Substitutions in a minibinder against a 3-keto-disaccharide hydrolase domain-containing protein

The target is a 3-keto-disaccharide hydrolase domain-containing protein from Planctomycetota.

Target sequence: MLRSRLLVVSTVVIATGLTITSPNVFGADDESAAKTEDGFTPLFDGKTAEGWNGDMTVFRIEDSSLVGGQLNEKIPHNFFLAHDKTFGDFELRLQFKLIGEQTNAGIQIRSKRIPDHHEMIGYQADLGQKYWGALYDESRRRKILAAPDADELAKVLKKDDWNDYRIRCEGPRIQLWINGLQTVDYTEEDKDIPLTGKVAVQIHSGPPGEAWYRNIRIKPLK

Starting 65-residue minibinder: MKKLTSDELIEKGWKKFFIAEDEEQEKKYALLMRYLYKKGSGEEYRPLTEEEIERAEEIVEELEE

In silico complex, binder last:
């Protein structure tokens, strides 16, 4: 199949009970689905870092992805590329891929950057090492708040390949899914913790490695 | 006067940082958070100045009252 856009075989999936060969090349279906994914809009356009703030010597855009880190040098400390908008209740969907055996990364939600510092404070939908699929409290309580069964996650996780992360924040409730497996269902009980904040992508300090993030879209829930 | 543990200071610090009502209060508690995390990381980064350390220690004393 040379080009996905030239095939319409998937457009009539259930009209007459026909078996439809969907030419669902990832990019084509996701772009058109922005309106069919019931209220989701892109947070990243696949082309520019407009609206995203962080150290662009550590982050770059490649192959329609935000990429943090590098394969030729160690990563000296944590880096975050944060979007300008503040969100309350939302569902966030993205694809991620980690390169490097010891790469650690994550997606910040309901978070706030410390001025004149490299850290962000808030929840992290975590990736890599012992943190896969966990909800961690970055630069705050500094602990895993909830985590999946590691054996169940291992059944669905695609090492060195693209995976789907679905993240939902609704009031104090935070839910995470990787590749359709719910990894976390957590309800915040500390009323001093804000229910609003920013979204960011992270690359963690450590050996050479990269975190790739693409197809980032969000749906405000209220 | 009550001496607070490192974890208690960190908790008070981020709570104050999140509820800061203006830029001055935000910078005050951001400085405190930089100070408190300096002890834990050990990674090379821009060090706090002596003036910043003194200011952060004053903020700690305020929290311990």
């Amino acid at each position: 199949m040379l080009r996905s856009r030239l095939l319409v075989v998937s457009t009539v999936v259930i009209a007459t009970g026909l078996t439809i060969t969907s030419p669902n090349v990832f990019g084509a279906d996701d772009e058109s689905a922005a309106k069919t994914e019931d209220g989701f809009t892109p947070l990243f356009d696949g082309k520019t870092a407009e609206g995203w703030n962080g150290d662009m010597t550590v982050f770059r855009i490649e192959d329609s992805s935000l990429v943090g880190g590098q394969l030729n040098e160690k990563i000296p400390h944590n880096f975050f590329l944060a979007h300008d908008k503040t969100f309350g209740d939302f569902e966030l969907r993205l694809q991620f891929k980690l390169i490097g055996e010891q790469t650690n990364a994550g997606i910040q939600i309901r978070s706030k950057r410390i001025p004149d510092h490299h850290e962000m404070i808030g929840y992290q939908a975590d990736l890599g090492q012992k943190y896969w699929g966990a909800l961690y409290d970055e630069s705050r309580r500094r602990k895993i708040l909830a985590a999946p069964d590691a054996d169940e996650l291992a059944k669905v996780l695609k090492k060195d390949d693209w995976n789907d992360y679905r993240i939902r924040c609704e009031g104090p409730r935070i839910q995470l899914w990787i590749n359709g497996l719910q990894t976390v269902d957590y309800t915040e009980e500390d009323k001093d913790i804000p229910l609003t904040g920013k979204v960011a992508v992270q690359i963690h300090s450590g050996p050479p490695g990269e975190a790739w993030y693409r197809n980032i879209r969000i749906k405000p829930l209220k | 006067m009550k001496k607070l543990t490192s974890d208690e200071l960190i908790e008070k610090g981020w709570k104050k940082f999140f509820i800061a009502e203006d830029e001055e209060q935000e910078k005050k508690y951001a400085l405190l958070m930089r100070y408190l995390y300096k002890k834990g990381s050990g990674e090379e980064y821009r060090p706090l100045t002596e003036e910043e350390i003194e200011r952060a220690e004053e903020i700690v004393e305020e929290l311990e009252e």

All structures and effects on binding are computed rather than measured, and may be mistaken.

In the first round, with Phe17→Tyr in place, the binder is predicted to match the starting design. Both rings, on the binder's first helix, rest against the target's Lys112 and Ile121. Tyrosine adds a hydrogen bond to the backbone of target Arg113 but gives up contact with Ile114 and Pro115, which may make for an even trade. The starting design remains the current lead.

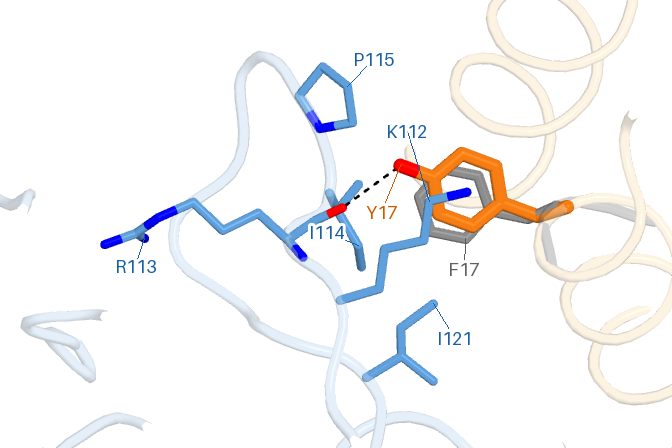
Phe17→Tyr, with the old side chain gray, the new one orange, and target Lys112, Arg113, Ile114, Pro115 and Ile121 blue. The close-ups each come from a single predicted structure, whose polar contacts are dashed; the text goes by what most predictions agree on, which may be fewer bonds.

The variant carrying Ile19→Asn and Met33→Leu is compared with the current lead, and its predicted binding is better. On the first helix, Asn19 brushes target Asp192, where isoleucine makes no lasting contact. On the second, position 33 exchanges a glancing contact with target Ile114 for one with Ile121. Such light contacts do not explain the gain, and neither substitution can be credited alone. Both are carried forward.

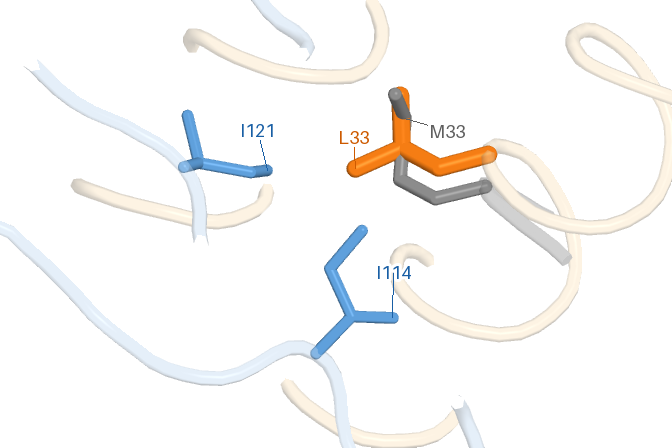
Met33→Leu beside target Ile114 and Ile121.

For Arg34→Lys together with Tyr45→Asn, the prediction is that binding deteriorates. Lys34, on the second helix, keeps arginine's contact with target His117, adding Ile114 and a hydrogen bond to the Pro115 backbone. In the binder's loop, Tyr45 lies against target His77, Asp116, His117 and His118, whereas the smaller asparagine instead hydrogen-bonds to Arg142. Binder Glu26 also stops packing against target Lys112. The lost packing may outweigh the new bonds, and the pair is dropped.

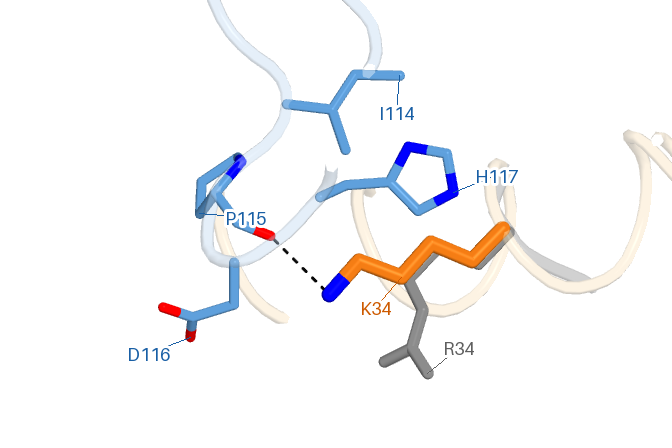
Arg34→Lys with target Ile114, Pro115, Asp116 and His117.

Introducing Phe17→Gln and Ala30→Tyr sharply decreases predicted affinity. The variant cannot be placed reliably on the target, so its contacts are unknown. In the current lead, Phe17 meets target Lys112, Pro115 and Ile121, while Ala30 on the second helix touches the same proline. Glutamine removes a broad nonpolar face and tyrosine may crowd the proline, so either could be responsible. Neither is kept.

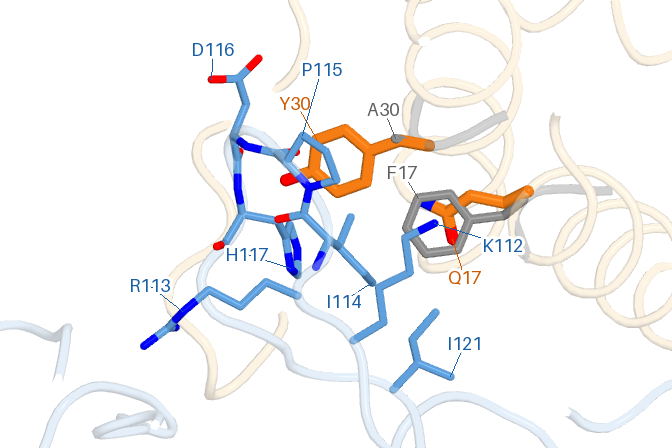
Phe17→Gln and Ala30→Tyr, laid onto the earlier design's pose near target Lys112, Pro115 and Ile121.

According to the model, Trp14→Arg probably impairs recognition of the target severely, and no dependable binding arrangement emerges. Tryptophan, on the first helix, lies against target Arg140 and Ile193. Arginine lacks its large aromatic surface and would bring positive charge toward the target's run of Arg140, Arg141 and Arg142, both plausible costs. The current lead keeps Trp14.

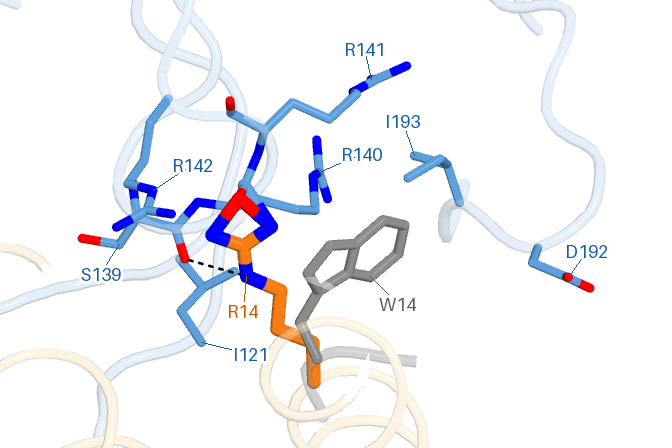
Trp14→Arg among target residues including Arg140, Arg142 and Ile193.

The Tyr45→His variant's computed binding parallels that of the current lead. Histidine retains target His118 but loses tyrosine's contacts with His77, Asp116 and His117, while binder Phe18 gains contact with target Arg140. The tyrosine's wide footprint thus seems to matter less than its size suggests, which also cautions against blaming the earlier paired loss on Tyr45→Asn alone. The substitution is not adopted.

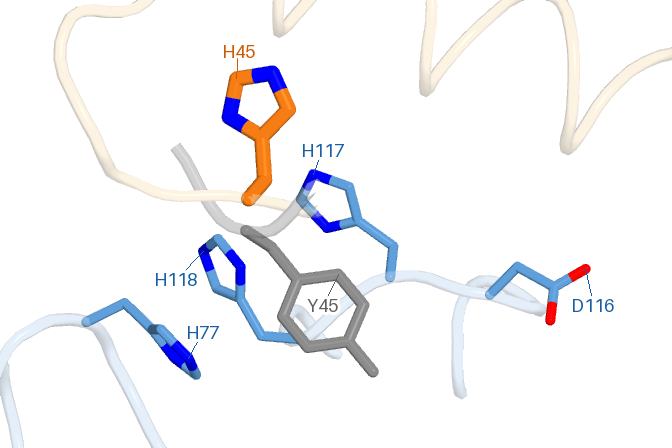
Tyr45→His with target His77, Asp116, His117 and His118.

With Trp14→Glu in place, the binder is predicted to fall far short of the current lead. No credible complex is found to replace the one in which tryptophan meets target Arg140 and Ile193. A negative charge might seem suited to the nearby arginines, yet both charges now fare badly here, pointing to loss of the indole ring as the shared cause. Trp14 stays.

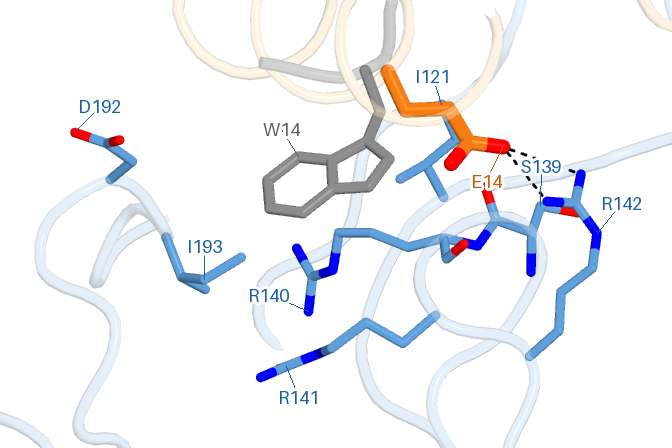
Trp14→Glu among target residues including Arg140, Arg142 and Ile193.

The next round weighs Lys15→Met with Arg46→Lys against the current lead, and modelled binding is worse. Lys15, on the first helix, forms salt bridges with target Asp190 and Asp192, while neutral methionine only rests against Asp192. In the loop, Lys46 turns a marginal contact with target Asp116 into a salt bridge. Elsewhere, binder Tyr45 loses target His77, and one pairing of like charges replaces another as binder Glu11 leaves target Asp190 and binder Glu43 nears target Glu119. The lost bridges may contribute, but the cause is not isolated, and the pair is discarded.

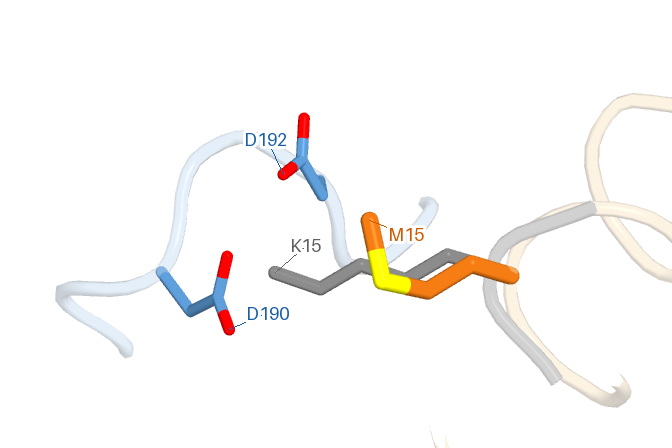
Lys15→Met opposite target Asp190 and Asp192.

For Asp7→Asn combined with Arg46→Leu, predicted binding holds steady. Neutralizing Asp7, early in the first helix, reduces its salt bridge with target Arg142 to a faint contact. Leu46 sits more firmly against target Asp116 than arginine does, and binder Arg34 picks up target Ile114. Either the bridge contributes little or the added packing offsets its loss. The current lead is unchanged.

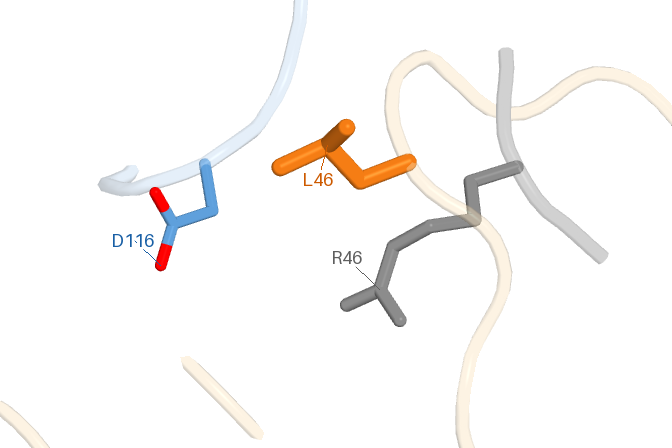
Arg46→Leu beside target Asp116.

Introducing Ala30→Thr and Tyr45→Ala leaves expected affinity about the same. Threonine touches target Pro115 as alanine does, suggesting room for a modestly larger side chain. Of tyrosine's target partners, Ala45 keeps only His77, another sign that the ring is dispensable. Binder Leu33 gains packing with target Ile114, while binder Glu26 loses its packing with target Lys112. Neither substitution is retained.

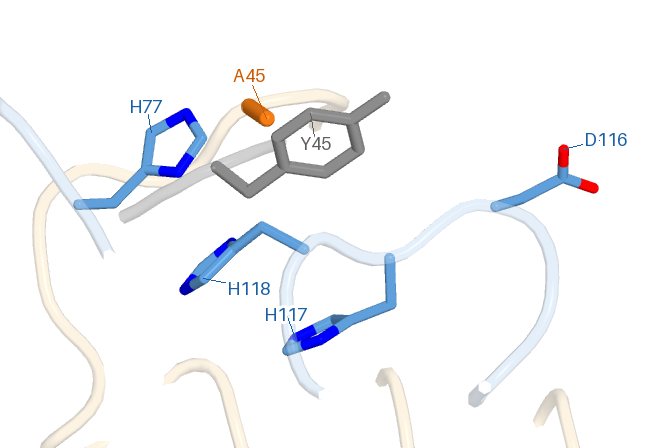
Tyr45→Ala with target His77, Asp116, His117 and His118.

The model indicates that Lys15→Arg probably enhances recognition of the target. Arginine preserves the salt bridges to target Asp190 and Asp192, though not lysine's packing against Asp192. Binder Phe18 gains target Arg140, and binder Glu11 no longer lies near the like-charged target Asp190. The broad guanidinium group may span the two carboxylates more comfortably, or the gain may come from these surrounding shifts. This variant becomes the current lead.

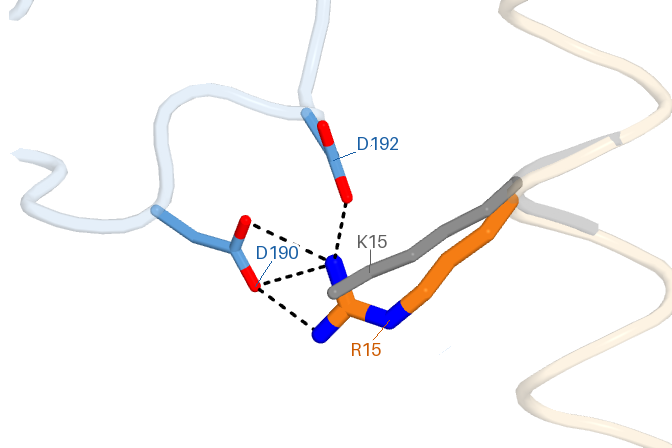
Lys15→Arg opposite target Asp190 and Asp192.

The Phe18→Leu variant outperforms the current lead in predicted binding. Leucine, on the first helix, maintains phenylalanine's contacts with target Lys112, Ile121 and Pro194 but releases Arg140, whose backbone now accepts a hydrogen bond from binder Trp14. One reading is that the smaller side chain still covers the nonpolar patch while letting the tryptophan settle. Leu18 is carried forward.

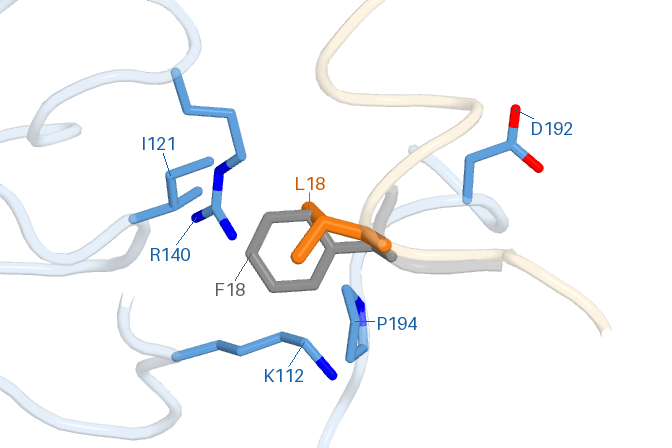
Phe18→Leu with target Lys112, Ile121, Arg140, Asp192 and Pro194.

With Trp14→Glu placed in this newer background, the binder is predicted to underperform the current lead. Glutamate touches target Ile121 and forms a salt bridge with Arg142, but tryptophan's hydrogen bond and its packing against target Arg140 and Ile193 disappear. Binder Asp7 and Ile10 also lose target Arg142, and binder Tyr37 loses its hydrogen bond to the backbone of target Ser139. The new bridge appears to be poor compensation for this network, and Trp14 is retained.

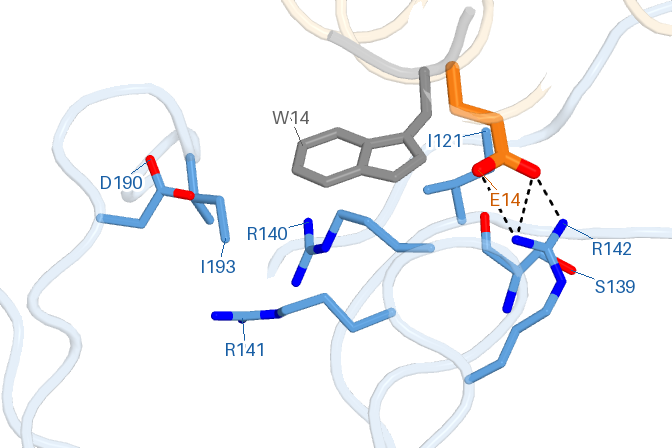
Trp14→Glu among target residues including Ile121, Ser139, Arg140 and Arg142.

When Arg15→Val and Glu26→Arg are assessed together against the current lead, computed binding is far worse. The variant has no trustworthy position on the target, so only the former contacts offer clues. Valine cannot form salt bridges with target Asp190 and Asp192, and reversing the charge of Glu26, on the second helix, could turn its salt bridge with target Lys112 into repulsion. The two effects cannot be separated here, and both substitutions are rejected.

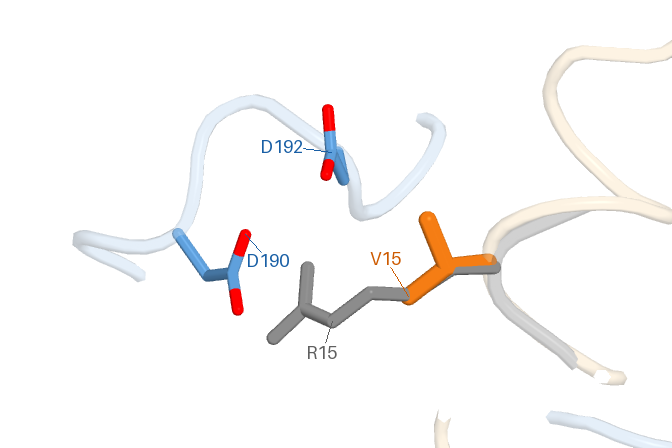
Arg15→Val, laid onto the earlier design's pose beside target Asp190 and Asp192.

For Arg15→Thr, the prediction is that binding holds steady. Threonine rests against target Asp192 without either of arginine's salt bridges, and binder Glu11 again approaches target Asp190. The contacts do not explain this tolerance, but it implies that a positive charge is not essential here. It also casts suspicion on Glu26→Arg in the preceding round, although valine is untested alone. The current lead keeps Arg15.

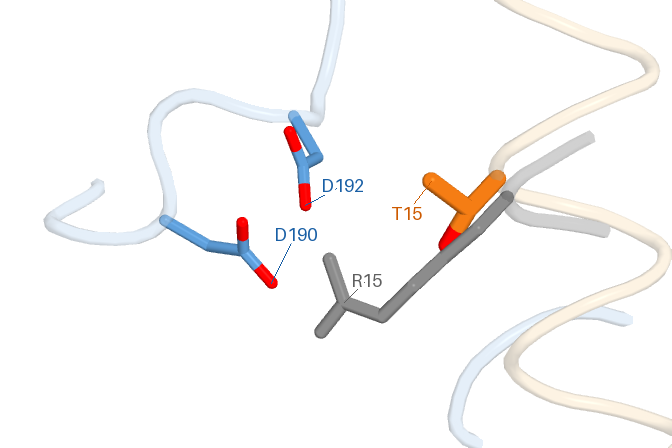
Arg15→Thr opposite target Asp190 and Asp192.

The best design overall carries Lys15→Arg, Phe18→Leu, Ile19→Asn and Met33→Leu. It is predicted to bind far better than the starting design, and its interface is modelled with confidence.

Final sequence: MKKLTSDELIEKGWRKFLNAEDEEQEKKYALLLRYLYKKGSGEEYRPLTEEEIERAEEIVEELEE

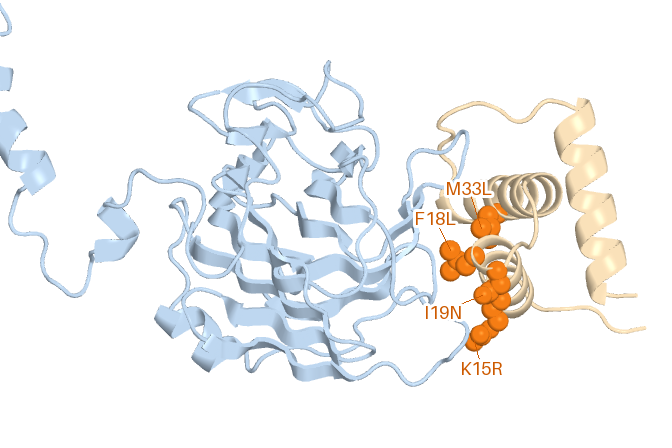
The final complex, with the target pale blue, the binder pale orange, and side chains that differ from the start as orange spheres.

The predictions favor a binder whose first helix lays nonpolar side chains across the target's Lys112, Pro115, Ile121, Arg140, Ile193 and Pro194. Tryptophan at binder position 14 is the clearest preference. Position 17 accepts either phenylalanine or tyrosine, while position 18 does better with leucine than with phenylalanine. At position 15, facing target Asp190 and Asp192, arginine is preferred to lysine, although threonine serves about as well as arginine with Leu18 present. Binder Asn19 and Leu33 are favored as a pair, with Asn19 hydrogen-bonding to the backbone of target Asp192 in the final complex.

On the second helix, the predictions support keeping Glu26 opposite target Lys112, a small residue at position 30 against target Pro115, and Arg34 beside target His117, though this evidence comes from paired substitutions. Binder positions 7, 45 and 46 appear more permissive. The main change to avoid is replacing Trp14 with a charged residue. Combining a polar position 17 with a bulky position 30 is also strongly disfavored, as is combining valine at 15 with a positive charge at 26.